# Reading a nanobody's interface with RNase HI

The target is RNase HI from Bacteroidota: MKGEICASSPPTGGVRGLFIDGSVNNHLKVGYGAALLLSENEYSLLNLKERIVIQKFVDTSSTKLELQTFIWAIEELVDSAQKVVIYTDSQNIIGLPGRRKTLEENDFHSKKGKLLNHHALYLEFFEVLDSIDCEFVKVKGHKVGRDKDFIDDIFSMVDRAARKAIRDLN

The starting nanobody, numbered sequentially, is: QLQLVESGGGLVQAGGSLRLSCTASGSTLVMGWFRQGPGKEREFVASIRVSGGSTYYVDSVKGRFTISRDNAKNTLYLQMNSLKSEDTAVYYCAAMVREGPDWVDHWGKGTRVTVSS

Every structure and outcome here comes from computational prediction, and none has been measured in an experiment.

## Design 1: G52W

The binder's G52 only grazes target R146. What happens when tryptophan takes its place?

Result: The replacement is predicted to be strongly deleterious, leaving no reliable pose. The loop may need glycine's small size or flexibility.

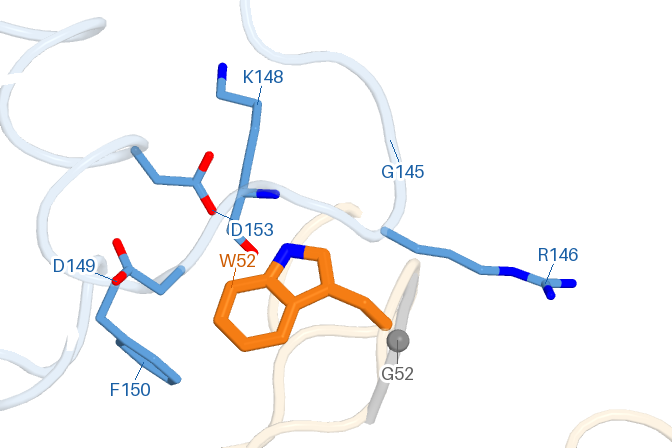
G52W on the parent's pose near G145, R146 and K148, with the old side chain gray, the new orange and target residues blue. Here and below, any dashes link polar atoms that lie close in one sampled model; the text goes by what most predictions agree on, which may be fewer bonds.

## Design 2: S51N/A94D/W103Q

S51 brushes target G145 and R146, A94 rests on target L46, and W103 lies against target M157 and R160. How do these polar replacements fare?

Result: They are predicted to be strongly deleterious, and no convincing complex emerges. Lost nonpolar contact is a plausible cause, though no single replacement can be blamed.

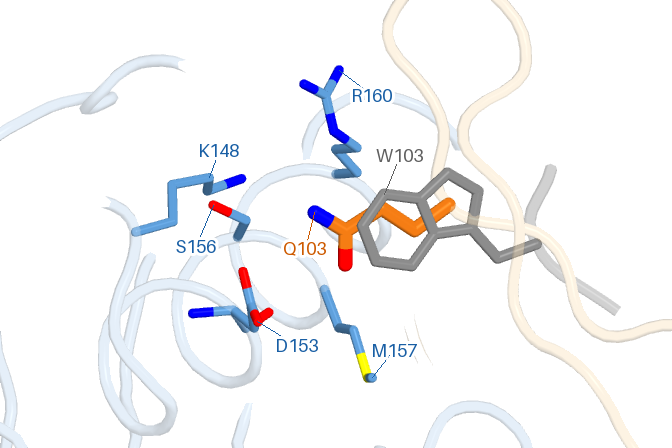
W103Q near target M157 and R160.

## Design 3: G32S/Y56T/D105K

G32 skims target L46. Y56 contacts target P10, N41, Y43 and F150 and hydrogen-bonds to N41's backbone, while D105 meets target L46 and bonds to N47's backbone. What if all three change?

Result: With no dependable pose, the combination is predicted to be strongly deleterious. Removing the tyrosine ring or reversing the charge at 105 could each contribute.

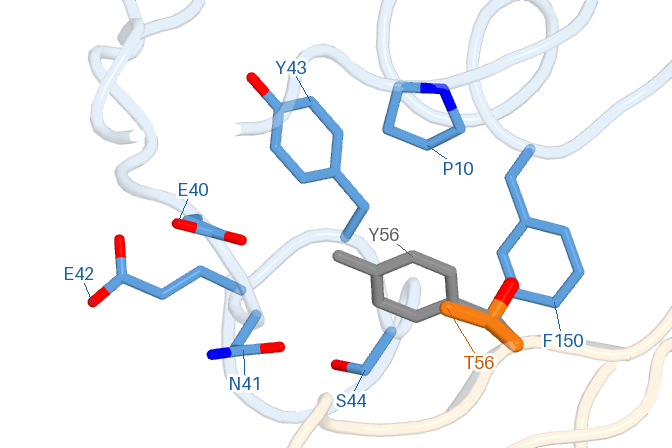
Y56T on the parent's pose, near target P10, N41, Y43 and F150.

## Design 4: S47A

S47 touches target S44 and hydrogen-bonds to its backbone. What does removing the hydroxyl do?

Result: In this parent sequence, alanine is predicted to be strongly deleterious. The binder cannot be placed confidently, suggesting that the starting interface relies on that bond.

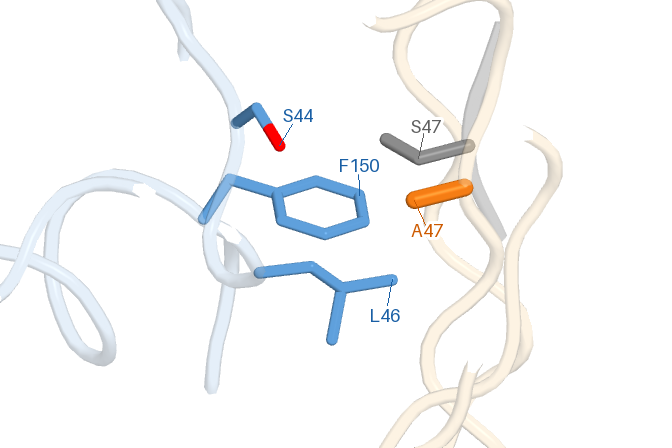
S47A near target S44, L46 and F150.

## Design 5: V104E

V104 has no consistent contact with the target. Does an acid here matter?

Result: Glutamate is predicted to be beneficial, and V104E joins the parent sequence. E104 forms a salt bridge with target K49, which also gains a hydrogen bond to the binder's W103 backbone. Securing this lysine probably outweighs S47's lost packing against target S44.

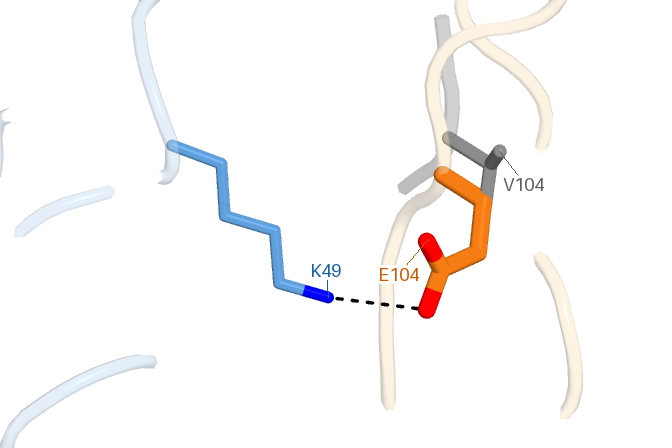
V104E beside target K49.

## Design 6: W103L

Besides its backbone bond to target K49, W103 leans on target R160. How does a smaller hydrophobic residue compare?

Result: Leucine is predicted to be deleterious. L103 meets target D153 and M157, but the pose shifts, separating V30 from target L45 and F34 from target N47. The large ring may help set the binder's orientation.

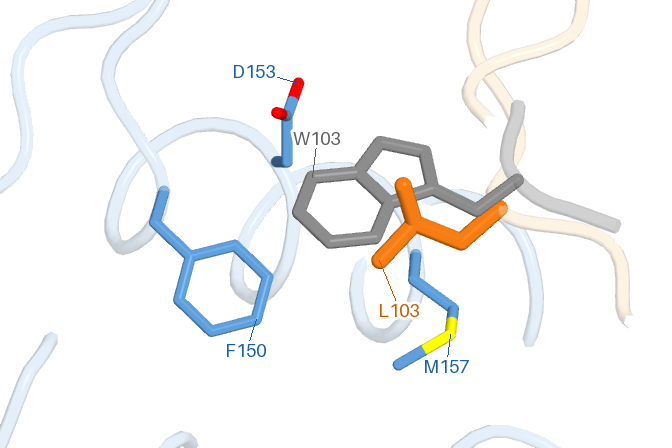
W103L, with the parent laid onto the new pose, near target F150, D153 and M157.

## Design 7: R49Q

The binder's R49 forms a salt bridge with target D153, bonds to the backbone of target K148, and lies against target L45, K148 and F150. What follows from an uncharged glutamine?

Result: The change is predicted to be strongly deleterious, with no trustworthy pose. This site probably needs arginine's charge and reach.

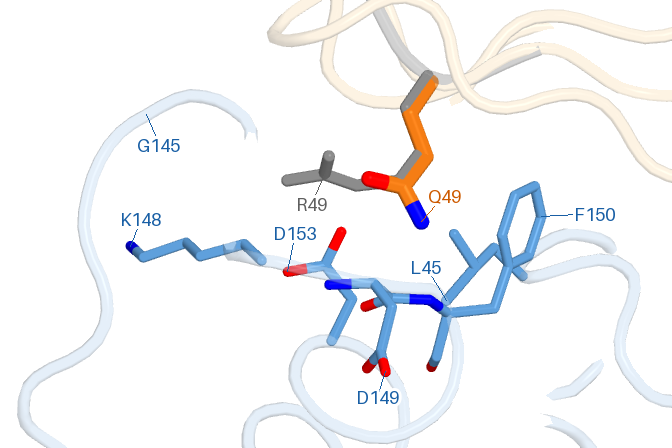
R49Q on the parent's pose, near target K148, F150 and D153.

## Design 8: M96E

M96 sits just within reach of target L45 and L46. How is glutamate received there?

Result: It is predicted to be strongly deleterious, and the binding mode becomes uncertain. A charge beside leucines likely loses water without gaining a partner.

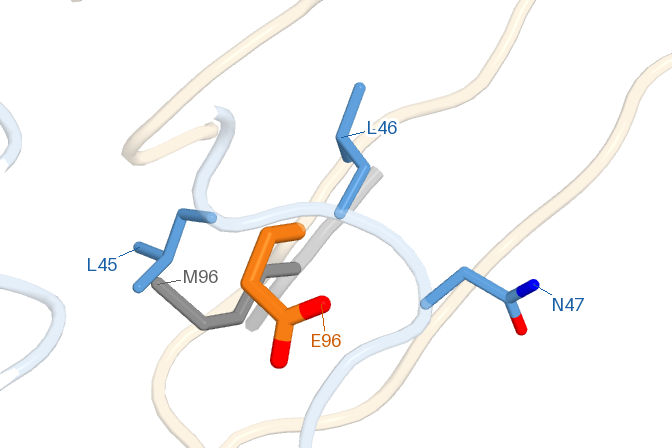
M96E near target L45, L46 and N47.

## Design 9: G32D/S47T/D105E

G32 lightly touches target L46, while S47 and D105 bond to the backbones of target S44 and N47, respectively. What if each grows?

Result: Together they are predicted to be deleterious. D32 bonds to target S44, T47 meets target Y43 and F150, and E105 touches target L46 but approaches target E50. That repulsion may contribute, as may V30 and F34 losing contact with target L46.

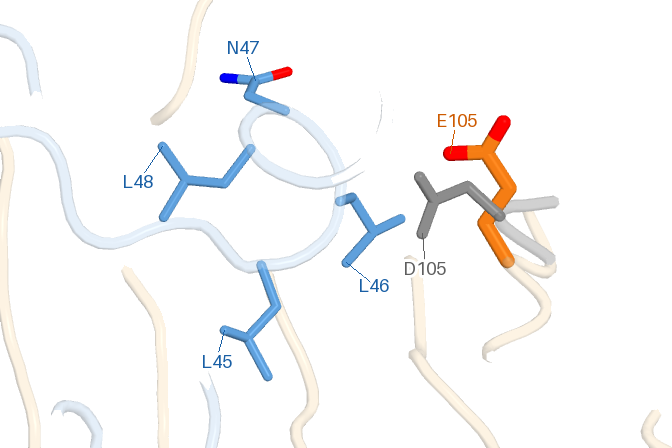
D105E near target L46 and N47.

## Design 10: P101W

P101 makes only glancing contact with target R160 and R167. What does a bulky aromatic do here?

Result: Tryptophan is predicted to be beneficial, so the parent sequence now includes P101W. W101 lies against target R163, K164 and R167, whose long, positively charged side chains probably suit its broad, electron-rich ring.

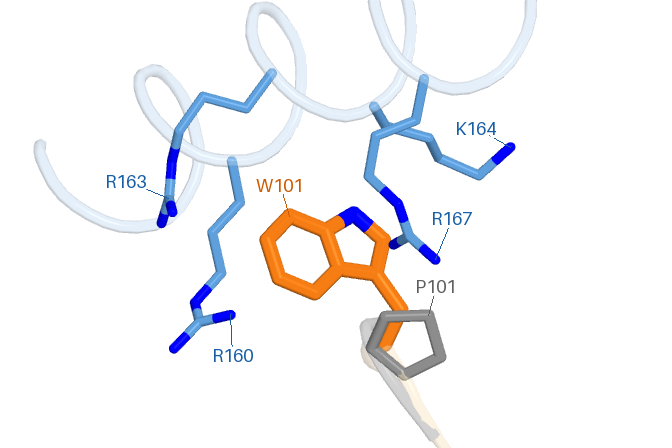
P101W near target R160, R163, K164 and R167.

## Design 11: M31T

M31 scarcely reaches target L46. Does threonine make a difference?

Result: The replacement is predicted to be deleterious. T31 stays equally peripheral, while S54 gains contact with target F150 and M96 with target M157. These contacts do not explain the decline.

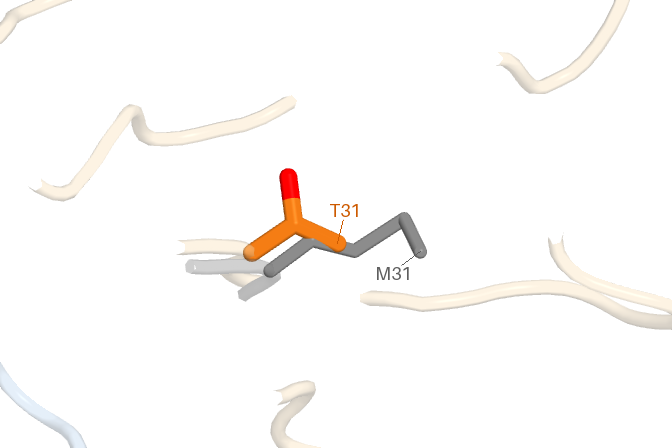
M31T, with no target residue close enough to draw.

## Design 12: S47A/R98Y/D102L

S47 bonds to target S44's backbone and touches target F150. R98 sits near the like-charged target R160, and D102 forms a salt bridge with target K49. How does replacing all three play out?

Result: The set is predicted to be beneficial and enters the parent sequence. A47 contacts target S44 and F150, Y98 rests against target R160, and L102 meets target K164. Relieved repulsion may help, although this comparison cannot divide the credit. Unlike in design 4, alanine at 47 is accommodated, perhaps because other contacts now support the interface.

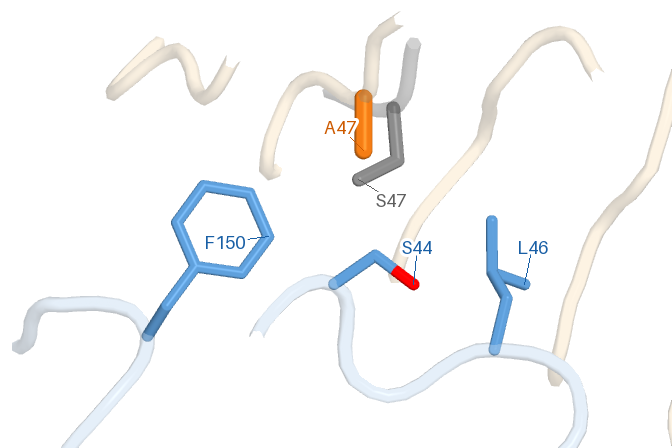
S47A near target S44, L46 and F150.

## Design 13: V30I/R49L/S51K

V30 nestles against target L45, L46 and F150. R49 pairs with target D153 and bonds to the target backbone at G145 and K148, as S51 does at R146. What do these replacements bring?

Result: No reliable pose remains, and the design is predicted to be strongly deleterious. Losing R49 could suffice, given design 7, but the other effects are unresolved.

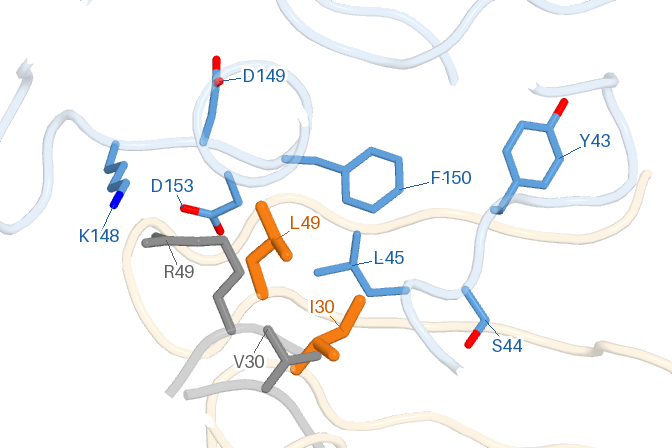
R49L and V30I near target L45, K148, F150 and D153.

## Design 14: I48M

I48 lies at the fringe of target F150. What changes with an unbranched methionine?

Result: The swap is predicted to be neutral and is not kept. M48 also just brushes that ring, so either hydrophobic residue seems to serve.

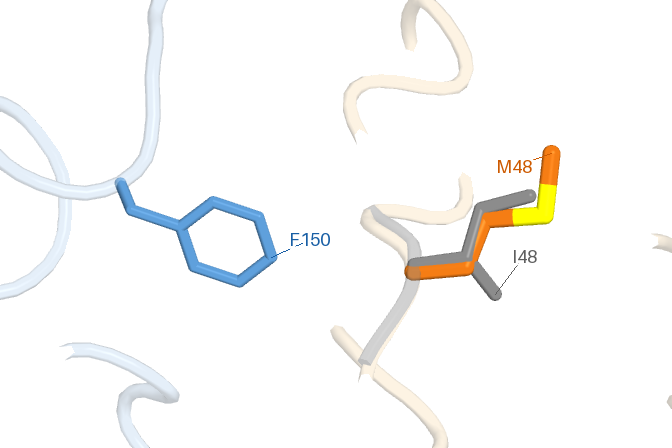
I48M beside target F150.

## Design 15: M96L

M96 now rests against target L45. How does branched leucine compare?

Result: Leucine is predicted to be deleterious. It keeps that contact, but L29 parts from target L45, W103 stops packing against target K49, and G100 loses its backbone bond to target R160. Methionine's flexibility may let its neighbours settle.

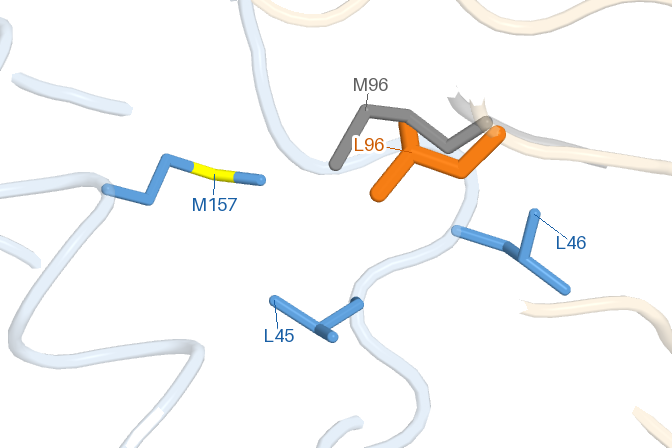
M96L near target L45, L46 and M157.

## Design 16: R49N/S51T/G52Q

R49 pairs with target D153 and, with S51, bonds to the target backbone between G145 and K148. G52 grazes target R146. What if all three are replaced with uncharged polar residues?

Result: This design is predicted to be strongly deleterious, with no credible pose. That fits the separate changes at 49 and 52 in designs 7 and 1, without showing which dominates.

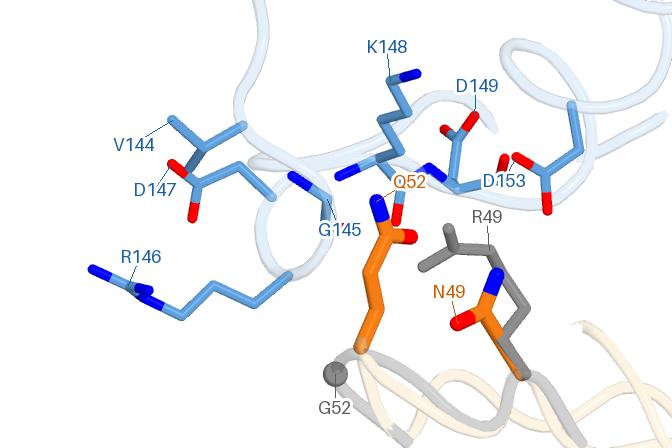
R49N and G52Q on the parent's pose, near target G145, R146, K148 and D153.

## Design 17: Y98R

Y98 lies against target R160. What happens when arginine returns?

Result: The reversal is predicted to be strongly deleterious. R98 finds no stable contact, and W103 trades packing against target K49 and A161 for target L45. This isolates tyrosine's value in the parent sequence, probably because it contacts R160 without repelling it.

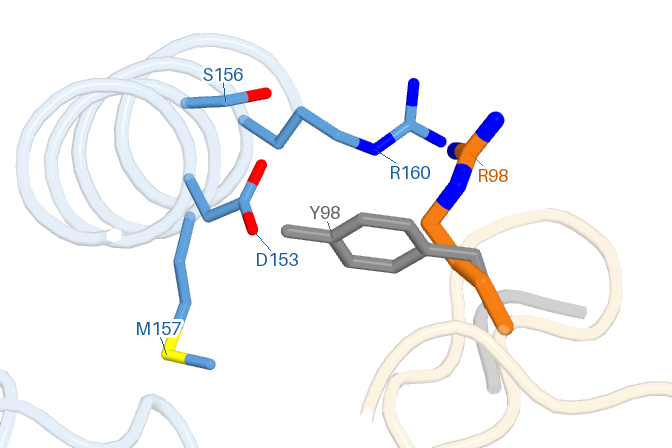
Y98R near target M157 and R160.

## What this target wants from a binder

The best overall is design 12, which carries S47A/R98Y/P101W/D102L/V104E, a set predicted to be strongly beneficial relative to the start: QLQLVESGGGLVQAGGSLRLSCTASGSTLVMGWFRQGPGKEREFVAAIRVSGGSTYYVDSVKGRFTISRDNAKNTLYLQMNSLKSEDTAVYYCAAMVYEGWLWEDHWGKGTRVTVSS

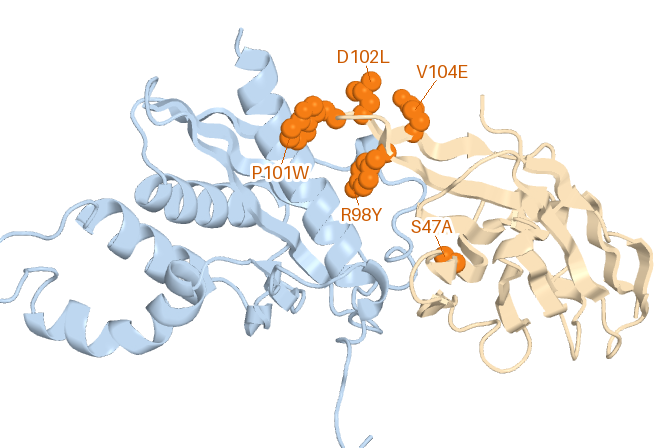
The final complex, with the target pale blue, the binder pale orange and side chains that differ from the start as orange spheres.

Along the target's basic helix from R160 to R167, the predictions favor aromatic binder residues at 98 and 101, with a large ring at 103 reaching target M157 and A161. They also favor complementary charges: binder R49 against target D153, and binder E104 against target K49.

Around target L45, L46 and F150, the preferred model presents nonpolar and aromatic side chains, including V30, F34, Y56, A94 and a flexible M96. Binder S51, Y56 and D105 add hydrogen bonds to the target backbone, though their individual importance is untested.

The predictions disfavor removing R49, placing arginine at 98 or glutamate at 96, shrinking W103 and putting bulk at G52. They also prefer methionine at 31, despite its slight contact, and accept alanine at 47 only alongside other replacements.